The target is UPF0102 protein J3U88_00545, from Acidobacteriota.

Target sequence: MIFQLVERLRGMLMPTPFWPISPWKRGEYLARRWYHRRGYHLLAKNWRHGRGEIDLIMANPREVVFVEVKARSGTTEPALHTTLSPDQKKRLTRLAQRYLNQWPEQRIPWRFDLVLVWLRRDRRHRIICTRMLKP

Starting nanobody, numbered sequentially rather than by an antibody scheme: QVQLVETGGGLVQPGGSLKLSCAASGSSLSILLAGWYRQAPGKQRELVATMKSSGSTESEDSVKGRFTISRDNAKNTVYLQMNSLKPEDTAVYYCNAIIEGSPSRLYWGQGTQVTVSS

The predicted pose of the binder on its target:
């Protein structure tokens, strides 16, 4: 099963709380908060199976979203054309299905999101969410 | 072990009402989010109603105005009030819920049969 890009959501510039933590952890927190504001709840972070990992697993009663988070710093907004290779899509599909197989009676819709967190030096950030629905 | 248990299903005449219950057993922790789904014979499971952690609710268009999700925090129970039932509402009804924990987890019930028939 191969994902197709369905839509891209470009968030507003928002203030970034200051923390003495890595850009990766800051990006992860901001991505989680972005979903929380949209009615999702965290089910897992850094979920591992074998050599694979999913950064965030978010859910609401309608759906489960498997999230890959990329944090980028700088004064220039990163390119919005990032996509996953066919091999990455296949790997992530297998990981998502392994997570969902814990509840084989579950027929909840799910998707994969690529979330780019742009961290600016002026203590602002922007979320760019690329939704990838499975066919 | 935490389980969600649906009750309140049964046979009812068109135009009748039923109230389904979904109780979390094996845990005193709060239900954070909840939803009701249904699956009719030969069809895919579909969402019917949702409740967010804020307490706000939403019913899907096919049942809007007839079905209402609610909860009783003291009983750790979520309800689906179903009014003006139609034969098309015949299905197995399932609840799901995210229950607070470290980490919080998504649970599904086993389902309860609702049959709307003369």
């Amino acid at each position: 099963m191969i994902f197709q890009l369905v839509e891209r959501l470009r968030g507003m510039l928002m203030p970034t709380p200051f923390w003495p933590i890595s850009p990766w952890k800051r990006g992860e927190y901001l991505a989680r908060r972005w979903y929380h504001r949209r009615g999702y709840h965290l089910l897992a972070k850094n979920w591992r199976h074998g050599r694979g990992e999913i950064d965030l697993i978010m859910a609401n009663p309608r759906e489960v979203v498997f999230v890959e988070v990329k944090a980028r710093s700088g004064t220039t907004e990163p390119a919005l054309h990032t996509t996953l290779s066919p091999d990455q899509k296949k790997r992530l599909t297998r990981l998502a299905q392994r997570y969902l197989n814990q509840w084989p009676e579950q027929r909840i819709p799910w998707r994969f999101d690529l979330v780019l967190v742009w961290l600016r030096r002026d203590r602002r950030h922007r979320i760019i969410c690329t939704r990838m629905l499975k066919p | 072990q935490v389980q969600l248990v649906e009750t309140g299903g049964g046979l009812v005449q068109p135009g009748g009402s039923l109230k389904l219950s979904c109780a979390a057993s094996g845990s005193s922790l709060s239900i954070l989010l909840a939803g009701w789904y249904r699956q009719a014979p030969g069809k895919q499971r579909e969402l019917v109603a949702t409740m967010k952690s804020s307490g706000s609710t939403e019913s899907e268009d096919s049942v809007k105005g007839r079905f209402t999700i609610s909860r009783d925090n003291a009983k750790n129970t979520v309800y689906l009030q179903m009014n003006s039932l139609k034969p098309e509402d015949t299905a197995v009804y399932y609840c799901n819920a995210i229950i607070e924990g470290s980490p919080s987890r998504l649970y599904w019930g086993q389902g309860t049969q609702v049959t709307v028939s003369s």

All structures and binding effects described here are computed predictions, not laboratory measurements.

## Mutant 1: A34G

The swap A34G is predicted to boost binding. Ala34, in the binder's CDR1, only grazes target Pro61, and glycine does the same. The new contact appears elsewhere, as Ile98 of CDR3 packs against target Asn60. Losing the methyl group may let the neighboring residues settle differently against the target. This mutant becomes the template, the design on which further swaps are made.

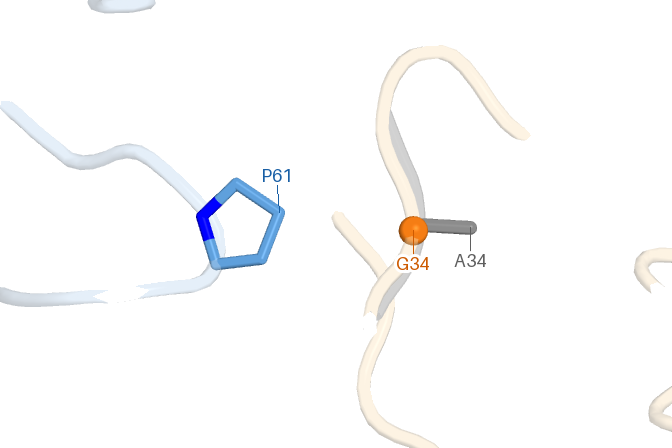
A34G beside target Pro61, with the old side chain in gray, the new one in orange and target residues in blue. Each close-up shows one of several predicted models, with close polar atoms joined by dashes; the text counts only contacts that most of the models share.

## Mutant 2: G34Y+G35Q

Together, G34Y+G35Q are predicted to diminish binding greatly. Both CDR1 glycines lie at the edge of contact with target Pro61, and with tyrosine and glutamine in their place, no reliable complex emerges. The larger side chains may crowd the approach to the proline, although neither can be blamed individually. The template stays as it is.

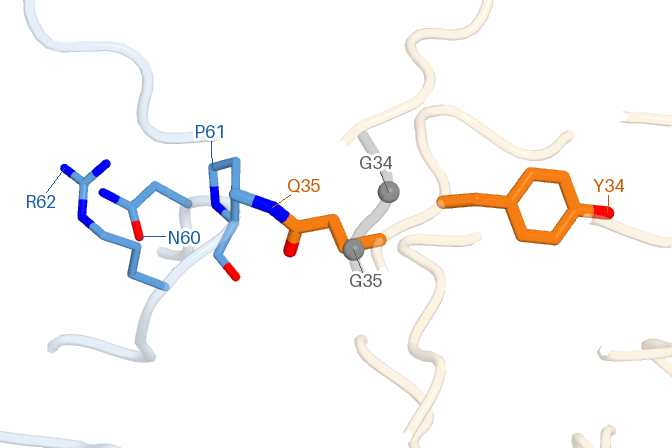
G34Y+G35Q near target Asn60, Pro61 and Arg62.

## Mutant 3: G34S

G34S is also predicted to diminish binding sharply, and is dropped. Binder Gly34 makes only glancing contact with target Pro61, yet the serine version has no dependable binding mode. So slight a contact does not explain so large an effect. With its present neighbors, position 34 may have little room for a side chain.

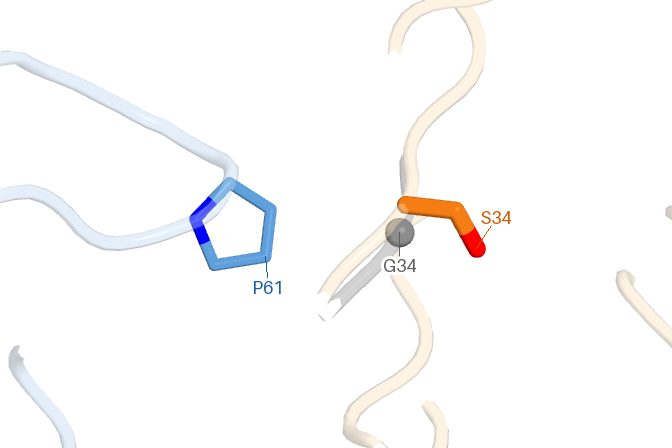
G34S beside target Pro61.

## Mutant 4: L33F+S104V

A steep fall in binding is predicted for L33F+S104V. In the template, Leu33 of CDR1 packs against target Asn60 and Pro61, while Ser104 of CDR3 brushes target His41, Leu42 and Leu43. The mutant cannot be placed on the target with confidence. A rigid phenyl ring may fit poorly where leucine sat, but the valine could also contribute. Neither swap is kept.

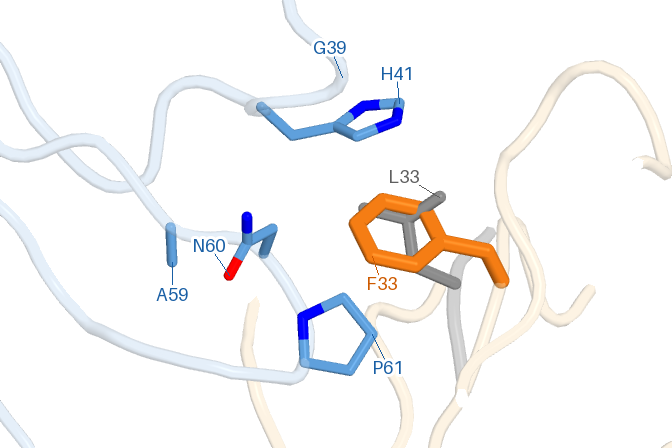
L33F with target Gly39, His41, Ala59, Asn60 and Pro61.

## Mutant 5: L33S+G34S

The pair L33S+G34S is predicted to boost binding. Binder Ser33 gives up leucine's packing on target Asn60, keeps that on Pro61 and forms a hydrogen bond to His41. Ser34 still only skims Pro61, and binder Trp108 loses its packing on target Ile108.

This mutant differs from mutant 3 only at position 33, so L33S is what turns the outcome around when Ser34 is present. The small hydroxyl side chain suits the polar histidine ring and may also relieve crowding. Whether Ser34 itself helps is unknown. Both serines enter the template.

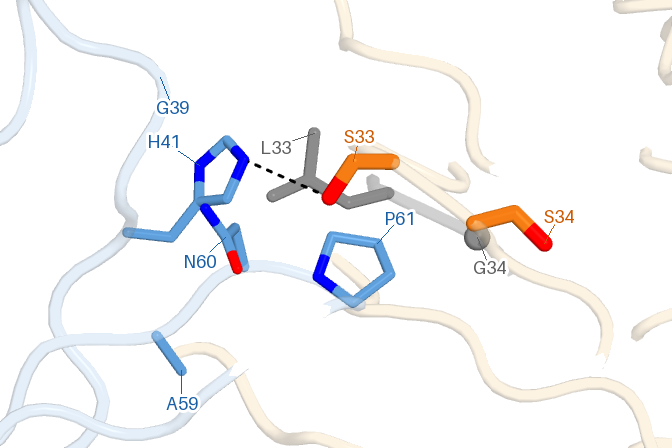
L33S+G34S with target Gly39, His41, Ala59, Asn60 and Pro61.

## Mutant 6: S102G+S104A

S102G+S104A is predicted to leave binding essentially unchanged. In the binder's CDR3, position 102 makes no consistent target contact as serine or glycine, and position 104 only brushes target Leu42 and Leu43 as serine or alanine. Binder Trp108 regains its packing on target Ile108, to no clear benefit. The hydroxyl groups appear dispensable, but the template keeps them.

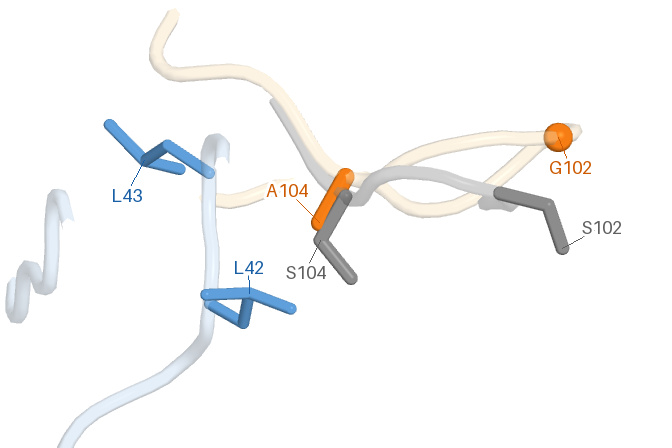
S102G+S104A with target Leu42 and Leu43.

## Mutant 7: G35F

On its own, G35F is predicted to diminish binding severely. Binder Gly35 makes marginal contact with target Pro61, and the phenylalanine version yields no credible complex. As with the glutamine in mutant 2, a large side chain may occupy space the proline needs or disturb the nanobody's own packing. Gly35 stays.

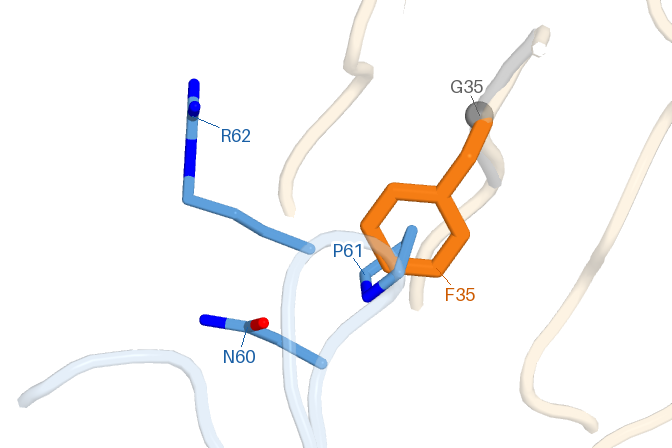
G35F, laid onto the template's pose, near target Asn60, Pro61 and Arg62.

## Mutant 8: L106V

Little change in binding is predicted for L106V. Leu106 of the binder's CDR3 packs against target Gln106 and Ile108. The shorter valine loses that packing but forms a hydrogen bond to Gln106 through its backbone, while binder Ile98 gains contact with target Pro61. The gains and losses seem to balance, suggesting that a smaller aliphatic residue is tolerated. The template retains leucine.

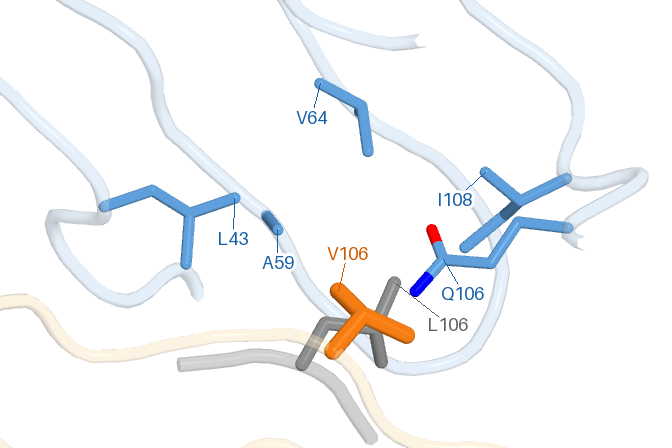
L106V with target Leu43, Ala59, Val64, Gln106 and Ile108.

## Mutant 9: I98M

The swap I98M is predicted to diminish binding. Binder Ile98 rests against target His41, Ala59 and Asn60; methionine keeps His41 and Asn60 but trades Ala59 for Pro61. Binder Trp108 also shifts, leaving target Gln106 to pack on Glu105 and Ile108 and to hydrogen-bond with the Glu105 backbone.

These new contacts do not make up the difference. Compact, branched isoleucine probably fits the surface around Ala59 better than a flexible chain does, and it stays in the template.

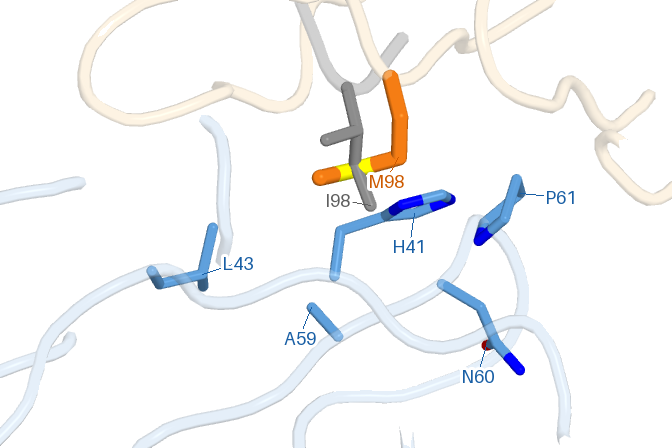
I98M with target His41, Leu43, Ala59, Asn60 and Pro61.

## Mutant 10: S33M+E58Y

With S33M+E58Y, binding is predicted to diminish greatly. Binder Ser33 hydrogen-bonds to target His41 and packs on Pro61. Glu58 of CDR2, which formed a salt bridge with target Arg62 in the starting design, only grazes it in the template. The mutant has no reliable placement. Methionine adds bulk and lacks the hydroxyl, while tyrosine removes a negative charge near the arginine. Either could be responsible, and both are discarded.

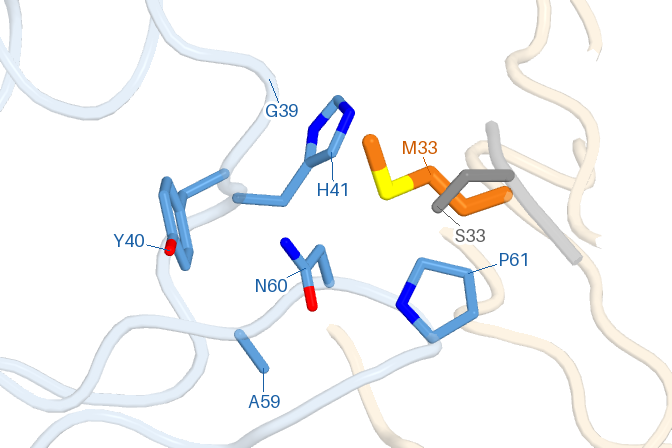
S33M with target Gly39, Tyr40, His41, Ala59, Asn60 and Pro61.

## Mutant 11: I98L+L106Y

I98L+L106Y is predicted to diminish binding heavily. The swaps alter separate CDR3 contacts, those of Ile98 with target His41, Ala59 and Asn60 and those of Leu106 with target Gln106 and Ile108. No trustworthy complex results. Leucine moves the branch point at position 98 and tyrosine adds a broad ring at 106, but their effects cannot be separated. The template is unchanged.

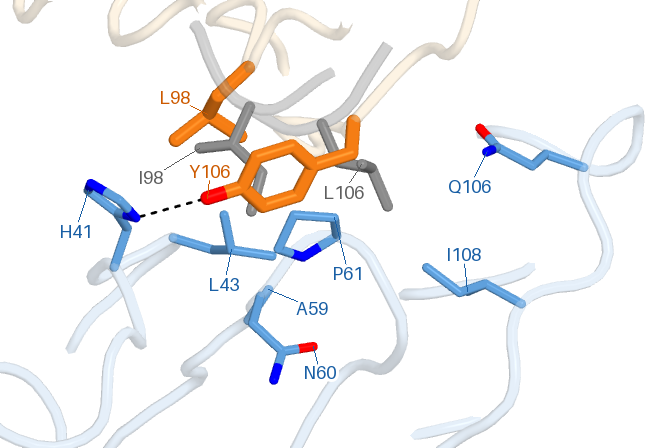
I98L+L106Y with target His41, Leu43, Ala59, Asn60, Pro61, Gln106 and Ile108.

## Mutant 12: L106S

A large loss of binding is predicted for L106S. Without binder Leu106, which packs on target Gln106 and Ile108, the nanobody finds no convincing position. Since valine is tolerated, the likely problem is that serine offers too little nonpolar surface for this partly hydrophobic patch. The swap is not adopted.

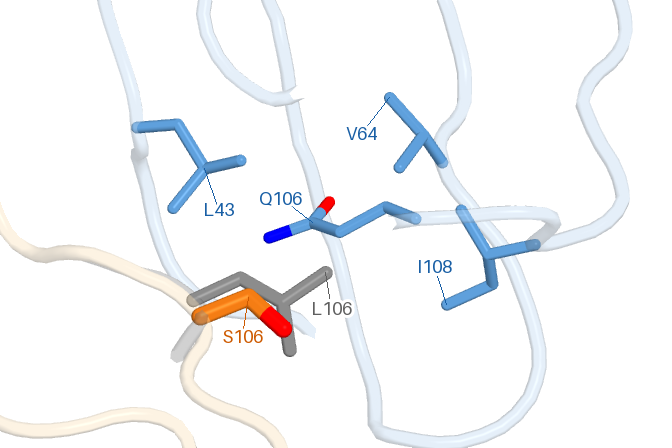
L106S with target Leu43, Val64, Gln106 and Ile108.

## Mutant 13: S33G+T50I

Binding is predicted to hold roughly steady with S33G+T50I. Binder Gly33 loses the hydrogen bond to target His41 and only skims Pro61. In CDR2, Ile50 packs against target Pro61 and Arg62, which threonine merely brushed. Binder Arg45, Leu106 and Trp108 also gain packing on target Gln106, Trp103 and Ile108, respectively.

The added packing may offset the lost bond, though neither swap is tried alone. The His41 bond is evidently not indispensable in this combination. With no clear gain, the template stands.

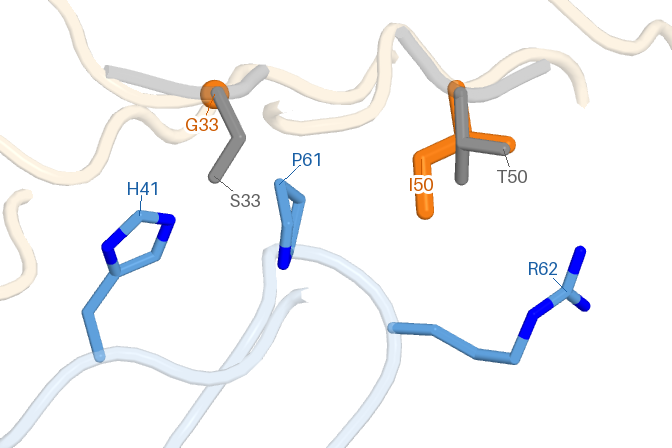
S33G+T50I with target His41, Pro61 and Arg62.

## Mutant 14: L106R

L106R is predicted to diminish binding. Like leucine, binder Arg106 packs on target Ile108. It replaces the packing on target Gln106 with a hydrogen bond from its own backbone, and also hydrogen-bonds to the backbone of target Asn60, Pro61 and Glu63. Binder Thr50 gains packing on Pro61, but Asn96 of CDR3 loses both its packing on that proline and its hydrogen bond to the proline's backbone.

Arginine appears to displace an existing partner of this loop, and burying its charge may carry a further cost. Leucine remains.

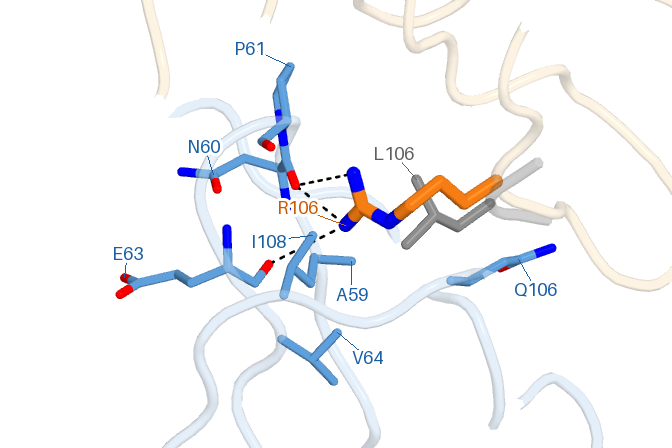
L106R with target Ala59, Asn60, Pro61, Glu63, Val64, Gln106 and Ile108.

## Mutant 15: L32V+N96F

The combination L32V+N96F is predicted to diminish binding drastically. In the template, Leu32 of CDR1 packs on target His41, and Asn96 packs on target Pro61 and hydrogen-bonds to its backbone. The mutant gives no dependable complex. Valine may fall short of the histidine, while phenylalanine adds bulk and lacks asparagine's hydrogen-bonding amide. Their separate costs are unknown, and neither is kept.

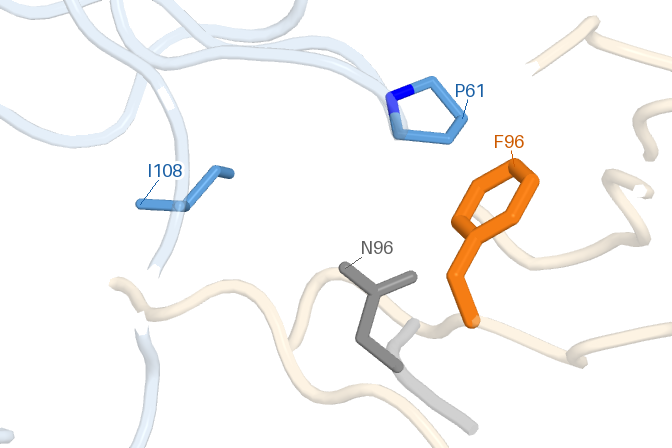
N96F with target Pro61 and Ile108.

## What the target asks of a binder

The best design is mutant 5, which differs from the start by L33S+A34S. It is predicted to bind far better than the starting nanobody, although its modelled interface is only moderately certain.

Final sequence: QVQLVETGGGLVQPGGSLKLSCAASGSSLSILSSGWYRQAPGKQRELVATMKSSGSTESEDSVKGRFTISRDNAKNTVYLQMNSLKPEDTAVYYCNAIIEGSPSRLYWGQGTQVTVSS

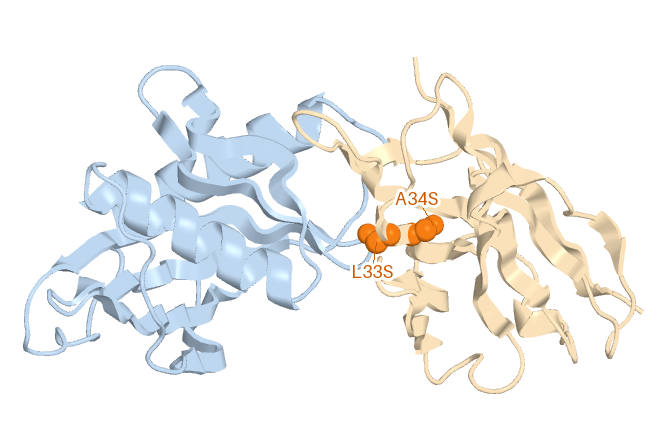
The whole final complex, with the target in pale blue, the binder in pale orange and side chains that differ from the start as orange spheres.

The predictions favor a close fit around the target's Pro61 loop and the neighboring strand residues His41 and Ala59. Binder Tyr37 and Asn96 hydrogen-bond to the Pro61 backbone, Leu32 packs on His41, and Leu47 and Glu60 meet target Arg62 through packing and a salt bridge. These roles rest mainly on the modelled contacts, since none of these residues is swapped alone.

In CDR1, small side chains are favored: serine at 33, where it can reach target His41, and glycine at 35. Position 34 depends on its neighbor, with glycine preferred beside Leu33 and serine acceptable beside Ser33. In CDR3, the preference is for isoleucine at 98 and for leucine or valine at 106. Binder Arg105 and Trp108 extend the interface to target Trp103 and Gln106, while positions 102 and 104 tolerate small replacements.

The predictions argue against bulky residues at binder positions 33 to 35, methionine at 98, and serine or arginine at 106. Extra hydrogen bonds are no assurance of better predicted binding, especially when they come at the expense of existing contacts around the target's Pro61 loop.